# Mutating a minibinder against UPF0122 protein LCA_0713

The target was UPF0122 protein LCA_0713 from Latilactobacillus sakei subsp. sakei.

Target sequence: MELAQNARMNSLFEFYGALLTAKQHSYLSLYYGDDFSLGEIAEEYQVSRQAVYDNIRRTEKILEGYEAKLHLFQNYEQQNASADALQKYIQAQYPNDQQLAKLLADLLNLTEQ

Starting binder: MSRAEEDAAALRLLRFLRDAMVFDVERGAPARLAAGGSEEEIRRERERIERAGEELLEALEEYIRRR

This is the structural model for those sequences.
């Protein structure tokens, strides 16, 4: 049995992980955060590999459901694209300006997590 | 796209970015408070974003006006 690892699930887990049950959160944290295999998680929790797989798969569907309604990851991606476009605009229109560059950097530094 | 259209788009992007960053702070506030966070610290974070966004917006508007 197989689960795809991907950057999207890591991001959704960051946005919505607090809405998960303790077991769901623990399994995803081990699988996506600590790179545990399904078998390693199953051994740790004394359950079958299939039970771990089913729980993680169900949890991934729950995370996608939250994103489909709330769009937090999509909005985060839109923020990054807007910041990049604004930076390019300033560099193209005011390439040697120190004031605009500093003010943009000051704003963007407030988004670091 | 003309320069005027590029300037208008840049102002819209900046307003969107500021508003989205403020919304992220406000959206995350309940979880931070539940975890023992401070209302005052959350408010200060929102205010820093609002101030930094306004300063950049005012500066960019002035640069566009002077062109």
């Amino acid at each position: 049995m197989e689960l795809a690892q991907n950057a999207r699930m890591n991001s959704l887990f960051e946005f919505y992980g607090a809405l998960l049950t303790a077991k769901q959160h623990s399994y995803l944290s081990l699988y996506y955060g600590d790179d545990f295999s399904l078998g390693e998680i199953a051994e740790e929790y004394q359950v079958s590999r299939q039970a771990v797989y089913d729980n993680i798969r169900r949890t991934e569907k729950i995370l996608e459901g939250y994103e489909a309604k709330l769009h937090l990851f999509q909005n985060y991606e839109q923020q990054n694209a807007s910041a990049d476009a604004l930076q390019k605009y300033i560099q193209a229109q005011y390439p040697n300006d120190q004031q605009l560059a500093k003010l943009l950097a000051d704003l963007l530094n407030l988004t670091e997590q | 796209m003309s320069r005027a259209e590029e300037d208008a788009a840049a102002l819209r992007l900046l307003r969107f970015l500021r508003d989205a960053m403020v919304f992220d702070v406000e959206r995350g506030a309940p979880a931070r408070l539940a975890a023992g966070g401070s209302e005052e610290e959350i408010r200060r974070e929102r205010e820093r974003i609002e101030r930094a966004g306004e300063e950049l917006l005012e500066a960019l508007e002035e640069y566009i006006r002077r062109r």

All structures and binding effects described here were computed, and none was measured.

## Round 1: alanine 20 to glutamine, alanine 52 to serine

The binder's Ala20 rested on target Gln79, and its Ala52 on target Leu107. Computed binding hardly moved, so the starting design remained the parent. Both contacts survived, and Ser52 added a hydrogen bond to the Leu107 backbone, perhaps only repaying the cost of desolvating its hydroxyl.

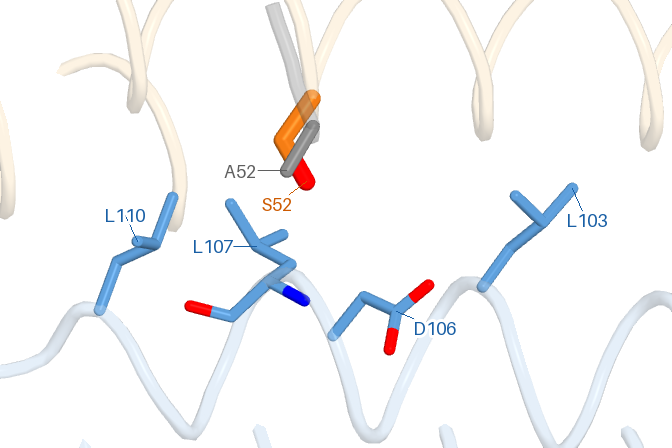
Alanine 52 (gray) to serine (orange), with target Leu107 and Leu110 in blue. Dashes in these pictures mark polar contacts in a single prediction; some don't hold up in repeat predictions, and the text doesn't count them.

## Round 2: methionine 21 to histidine, aspartate 24 to threonine, leucine 56 to alanine

Met21 lay against target Leu107, Leu110 and Thr111, Asp24 hydrogen-bonded to target Gln79, and Leu56 covered target Leu103 and Leu104. The mutations were computed to be strongly unfavorable. The binder could not be placed reliably, plausibly because it had given up substantial hydrophobic packing.

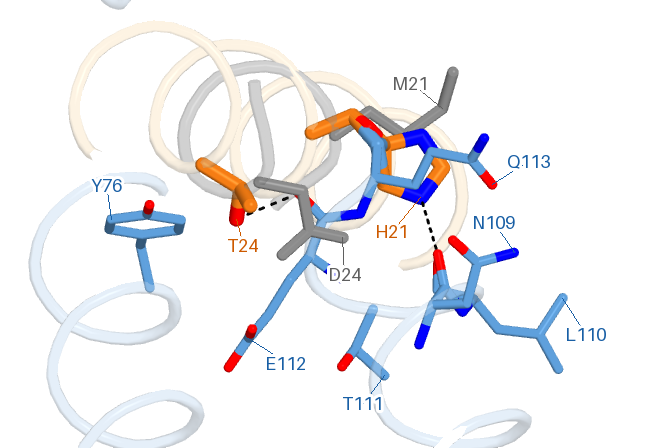
Methionine 21 to histidine and aspartate 24 to threonine near target Tyr76 and Thr111, with the old binder overlaid on the new pose.

## Round 3: leucine 14 to methionine, glycine 53 to tryptophan

Leu14 met target Leu86, while Gly53 grazed target Leu107. Computed binding went down sharply, leaving no trustworthy pose. A bulky indole may not fit where glycine had let the helix approach closely.

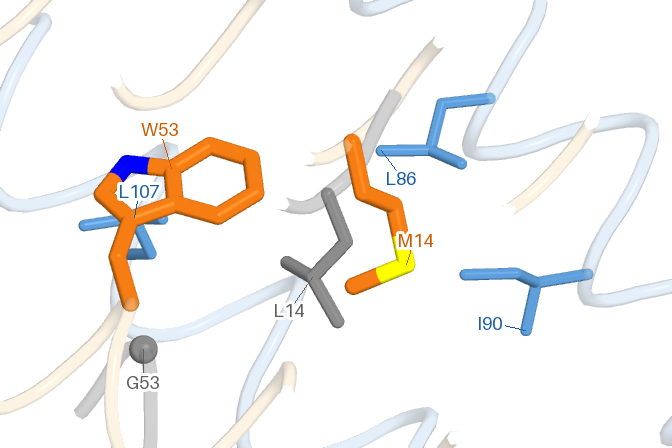
Leucine 14 to methionine and glycine 53 to tryptophan, with target Leu86 and Leu107.

## Round 4: leucine 14 to tyrosine, isoleucine 49 to arginine

The old side chains contacted target Leu86 and Leu110, respectively. This variant was far inferior by the score, and its placement was uncertain. Either mutation could have forced a polar group against a target leucine.

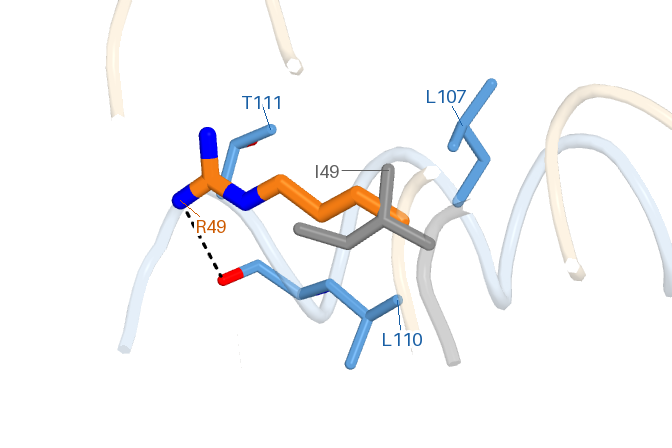
Isoleucine 49 to arginine, beside target Leu110.

## Round 5: phenylalanine 16 to alanine, tyrosine 63 to valine

Phe16 lay across target Gln78 and Ser82. Tyr63 touched target Tyr94, Asp97 and Leu100 and hydrogen-bonded to Asp97 and Gln99. The score was essentially level, and the parent stayed. Ala16 lost contact and Val63 kept only Tyr94 and Leu100, suggesting that both binder rings were dispensable.

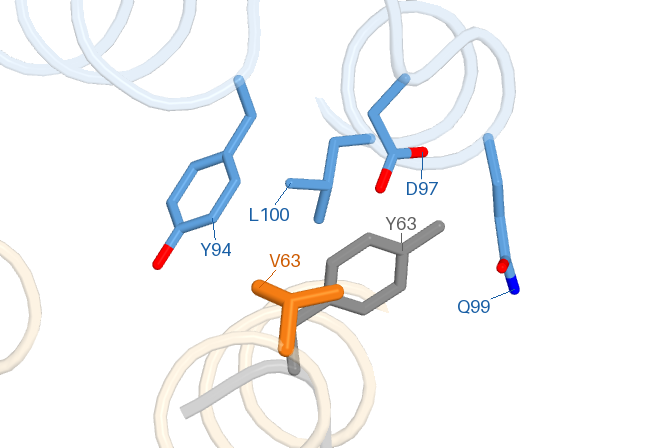
Tyrosine 63 to valine, near target Tyr94 and Leu100.

## Round 6: methionine 21 to valine, arginine 67 to glutamine

Met21 spanned target Leu107, Leu110 and Thr111, and the terminal Arg67 hydrogen-bonded to target Gln93 and Tyr94. Computed binding went down. Val21 reached only Thr111 and Gln67 merely brushed Tyr94, so shortening either side chain could explain the loss.

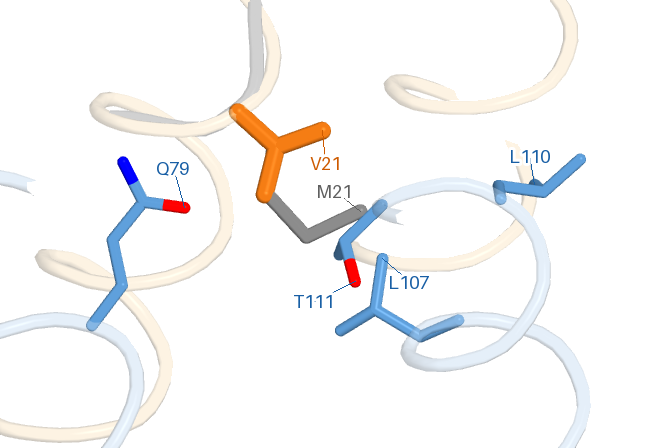
Methionine 21 to valine, with target Leu107, Leu110 and Thr111.

## Round 7: aspartate 24 to glutamine, tyrosine 63 to threonine

Asp24 hydrogen-bonded to target Gln79, while Tyr63 engaged target Tyr94, Asp97, Gln99 and Leu100. Computed binding went up, and this design became the parent. Gln24 lay against target Leu72 and Asn75, hydrogen-bonding to Asn75 and the Leu72 backbone. Thr63 kept the same partners as valine had in round 5, which points, without proof, to the longer, uncharged glutamine as the useful mutation.

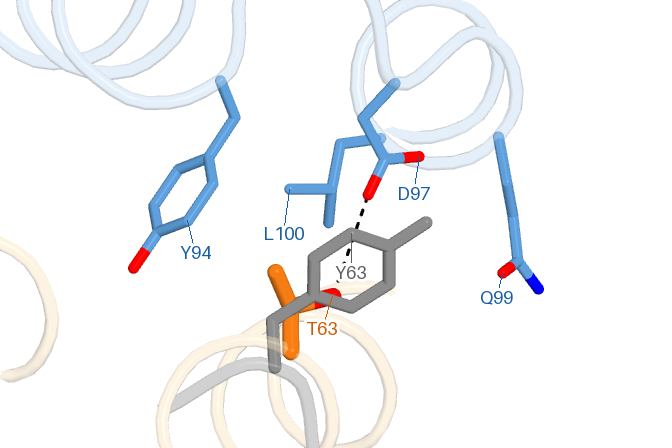
Tyrosine 63 to threonine, near target Tyr94 and Leu100.

## Round 8: leucine 13 to alanine, glutamine 24 to phenylalanine, alanine 52 to serine

Leu13 touched target Ser82 and Ala85, Gln24 target Leu72 and Asn75, and Ala52 target Leu107. The combination was computed to be neutral and was not kept. Ala13 met target Leu86, and Ser52 again bonded to the Leu107 backbone. Phe24 covered target Phe15, Leu72 and Asn75, its packing perhaps offsetting the lost hydrogen bonds.

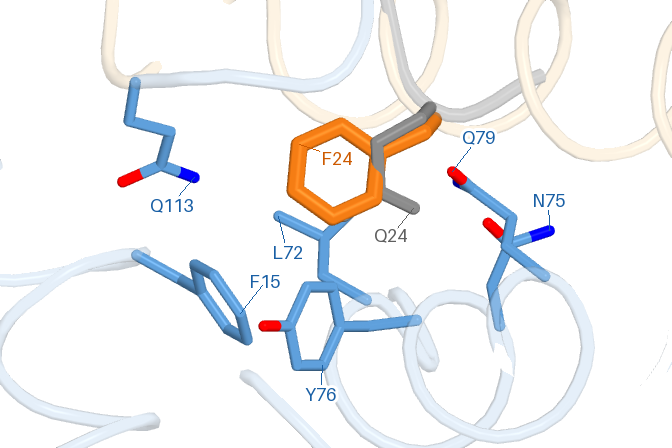
Glutamine 24 to phenylalanine, with target Phe15, Leu72 and Asn75.

## Round 9: phenylalanine 23 to tryptophan, threonine 63 to tyrosine

Phe23 leaned on target Asn75, and Thr63 on target Tyr94 and Leu100. By the score, the variant was inferior. Yet Trp23 added target His71, and Tyr63 recovered its hydrogen bonds to target Asp97 and Gln99. Those contacts do not explain the decline, though others were lost along the binder's first helix.

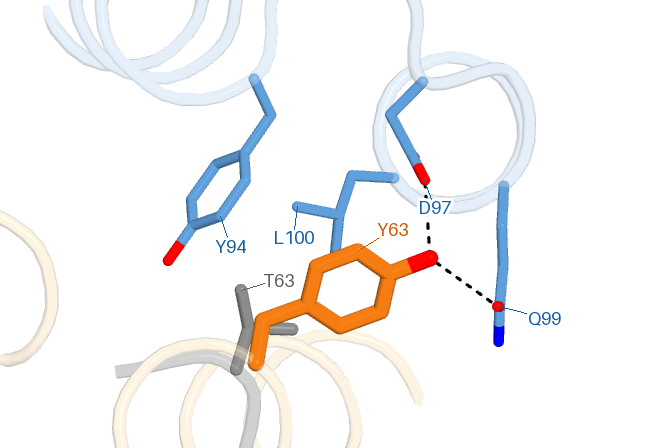
Threonine 63 to tyrosine, near target Asp97 and Gln99.

## Round 10: leucine 14 to methionine, alanine 52 to isoleucine

Leu14 sat on target Leu86, and Ala52 on target Leu107. Computed binding held steady, leaving the parent in place. Met14 retained Leu86, while Ile52 spread over target Asp106, Leu107 and Leu110. Methionine's acceptance here made binder Trp53 the likelier culprit in round 3.

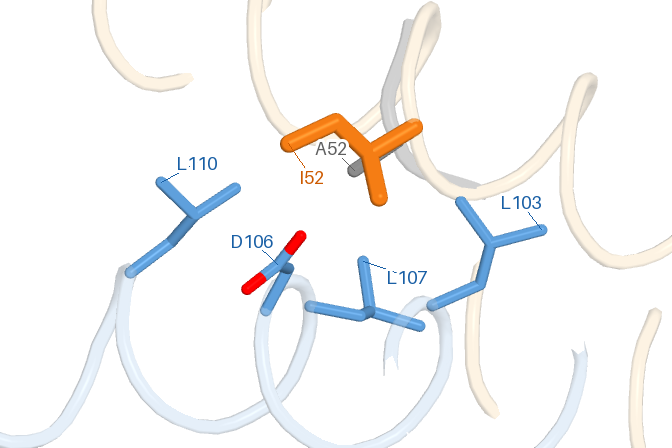
Alanine 52 to isoleucine, with target Asp106, Leu107 and Leu110.

## Round 11: alanine 20 to histidine, glutamine 24 to threonine, arginine 67 to histidine

Ala20's backbone hydrogen-bonded to target Asn75 and Gln79, Gln24 held target Leu72 and Asn75, and Arg67 bonded to target Tyr94. Together the mutations were computed to be unfavorable. His20 gained hydrogen bonds to target Asn75 and Gln78, but Thr24 lost Leu72 and His67 only touched Tyr94. The losses apparently weighed more.

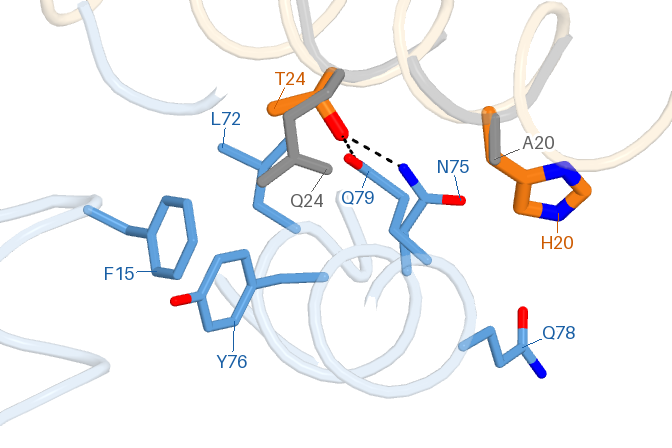
Glutamine 24 to threonine and alanine 20 to histidine, with target Leu72, Asn75 and Gln78.

## Round 12: glutamine 24 to asparagine, arginine 27 to alanine

Gln24 bonded to target Asn75 and the Leu72 backbone, and Arg27 to the backbone of target Lys69. The score barely shifted, and the parent was retained. Asn24 reproduced the amide's hydrogen bonds while Ala27 made little contact, so the arginine probably contributed little.

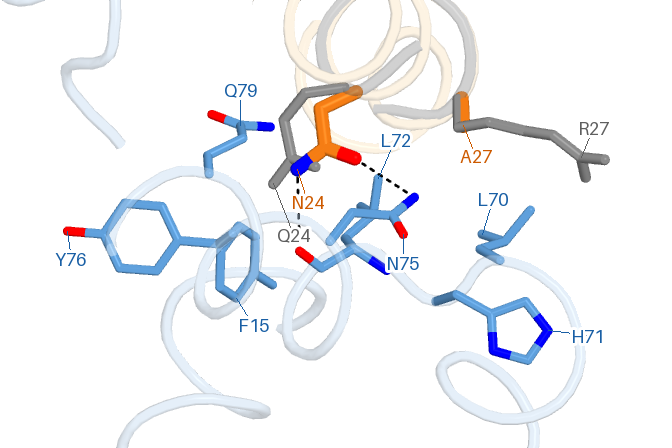
Glutamine 24 to asparagine and arginine 27 to alanine, with target Leu70, Leu72 and Asn75.

## Round 13: alanine 20 to leucine, isoleucine 49 to serine, threonine 63 to valine

Ala20 bonded through its backbone to target Asn75 and Gln79, Ile49 touched target Leu110, and Thr63 target Tyr94 and Leu100. Computed binding was about unchanged, and nothing was carried forward. Leu20 lay across target Asn75, Gln78 and Gln79, possibly compensating as Ser49 nearly left Leu110 and Val63 lost Leu100.

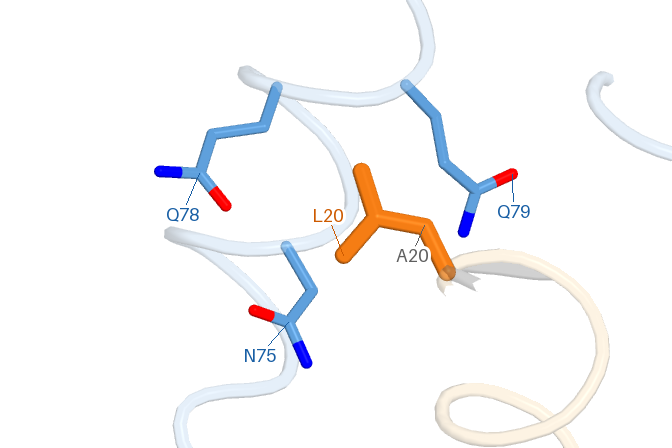
Alanine 20 to leucine, with target Asn75, Gln78 and Gln79.

## Round 14: alanine 10 to valine, methionine 21 to arginine, glutamate 50 to tyrosine

Ala10 touched target Tyr89, Met21 sat among target Gln79, Leu107, Leu110 and Thr111, and Glu50 had no consistent partner. The result was markedly inferior by the score. Val10 kept Tyr89, and Tyr50 found no lasting contact. Arg21 hydrogen-bonded to the target backbone at Leu107 and Leu108 but packed only against Leu108. A charge in this hydrophobic patch was the likeliest cause.

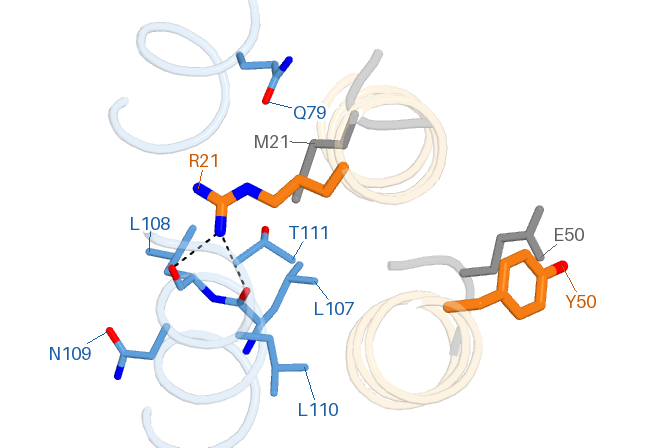
Methionine 21 to arginine and glutamate 50 to tyrosine, with target Leu107 and Leu108.

## Round 15: arginine 3 to glutamine, phenylalanine 23 to tyrosine

Arg3 hydrogen-bonded to target Gln93, and Phe23 rested on target Asn75. The pair was computed to be favorable and entered the parent. Gln3 preserved its bond, while Tyr23 kept Asn75 and added a hydrogen bond to the backbone of target Leu70. The new hydroxyl is a plausible explanation, although it was not tested alone.

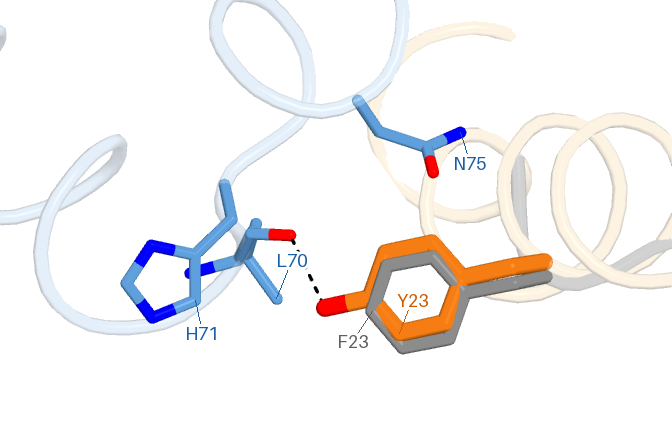
Phenylalanine 23 to tyrosine, with target Leu70 and Asn75.

## Round 16: phenylalanine 16 to alanine, alanine 20 to glutamine, leucine 33 to isoleucine

Phe16 now only skimmed target Gln78 and Ser82, Ala20's backbone bonded to target Asn75 and Gln79, and Leu33 had no regular target contact. Computed binding went up slightly, making this the parent. Neither Ala16 nor Ile33 engaged the target consistently, but Gln20 lay along Gln78 and Gln79 and hydrogen-bonded to Ser82. Since glutamine had brought no gain in round 1, removing the neighboring ring may have opened its way to Ser82.

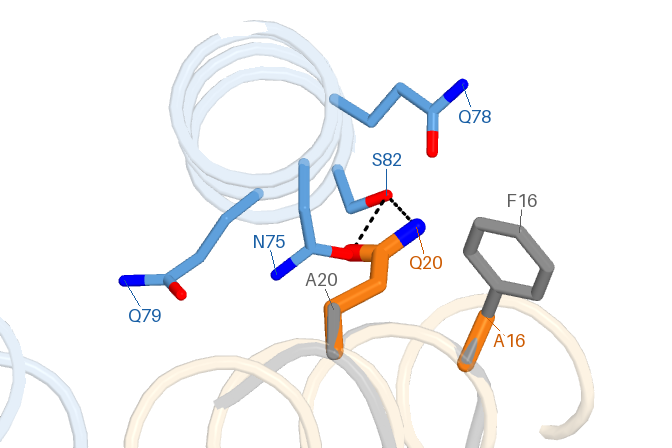
Alanine 20 to glutamine and phenylalanine 16 to alanine, with target Gln78, Gln79 and Ser82.

## Round 17: glutamine 20 to leucine, alanine 31 to valine

Gln20 engaged target Asn75, Gln78, Gln79 and Ser82, and Ala31 touched target Leu19. The variant proved inferior by the score. Val31 added target Tyr16, and Leu20 kept Gln78 and Gln79 but lost the Ser82 bond. Binder Tyr23 and Gln24 also lost hydrogen bonds, suggesting a disturbed polar network.

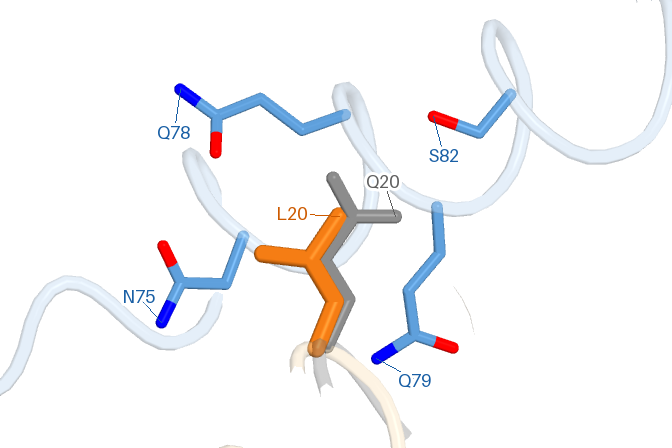
Glutamine 20 to leucine, near target Gln79 and Ser82.

## Round 18: glutamine 24 to methionine, alanine 34 to methionine

Gln24 bonded to target Asn75 and the Leu72 backbone, and Ala34 touched target Ala18. Computed binding stayed roughly level, so neither mutation was kept. Met34 shifted to target Leu19, and Met24 nestled among target Phe15, Leu72, Asn75 and Tyr76, where packing again seemed to substitute for hydrogen bonding.

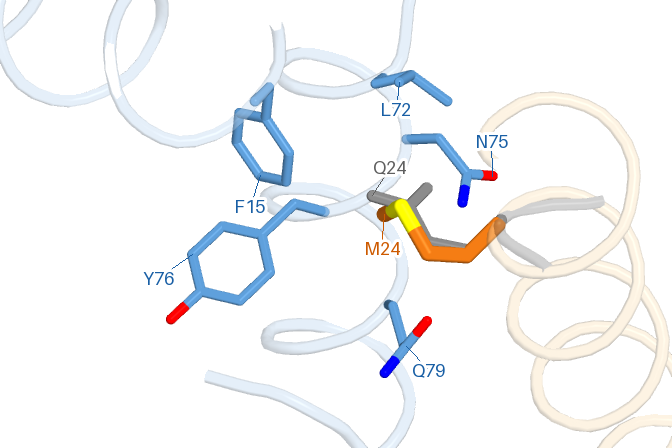
Glutamine 24 to methionine, with target Phe15, Leu72 and Tyr76.

## The final design and what the target wants

The best design came from round 16 and was far superior to the start by the score, with a confidently predicted interface. It carried Gln3, Ala16, Gln20, Tyr23, Gln24, Ile33 and Thr63.

Final binder: MSQAEEDAAALRLLRALRDQMVYQVERGAPARIAAGGSEEEIRRERERIERAGEELLEALEETIRRR

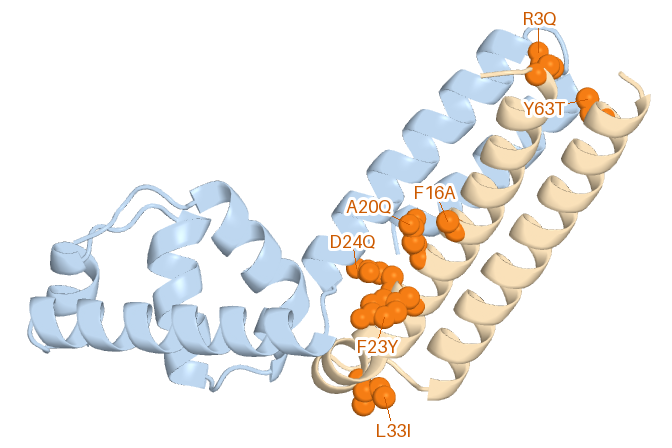
The final complex, with the target pale blue, the binder pale orange and the mutated side chains as orange spheres.

The predictions favored a hydrophobic center, with binder Leu14, Leu17, Met21 and Leu56 against a target surface built around Leu86, Leu103, Leu104 and Leu107. Binder position 21 appeared to need a long, nonpolar side chain, since every variant replacing methionine fared worse, though always alongside other mutations.

Around that center, they favored neutral hydrogen-bonding groups: binder Gln20 reaching target Ser82, with a small residue at binder position 16, Tyr23 reaching the target's Leu70 backbone, and Gln24 engaging target Leu72 and Asn75. Position 24 also tolerated asparagine, phenylalanine and methionine, all of which retained Leu72. At the other end, threonine or valine sufficed at binder position 63, and Arg67 seemed worth keeping against target Gln93 and Tyr94.

The predictions argued against bulk at binder position 53, truncating Leu56, and placing charged or large polar side chains at positions 14, 21 or 49, facing the target's leucines.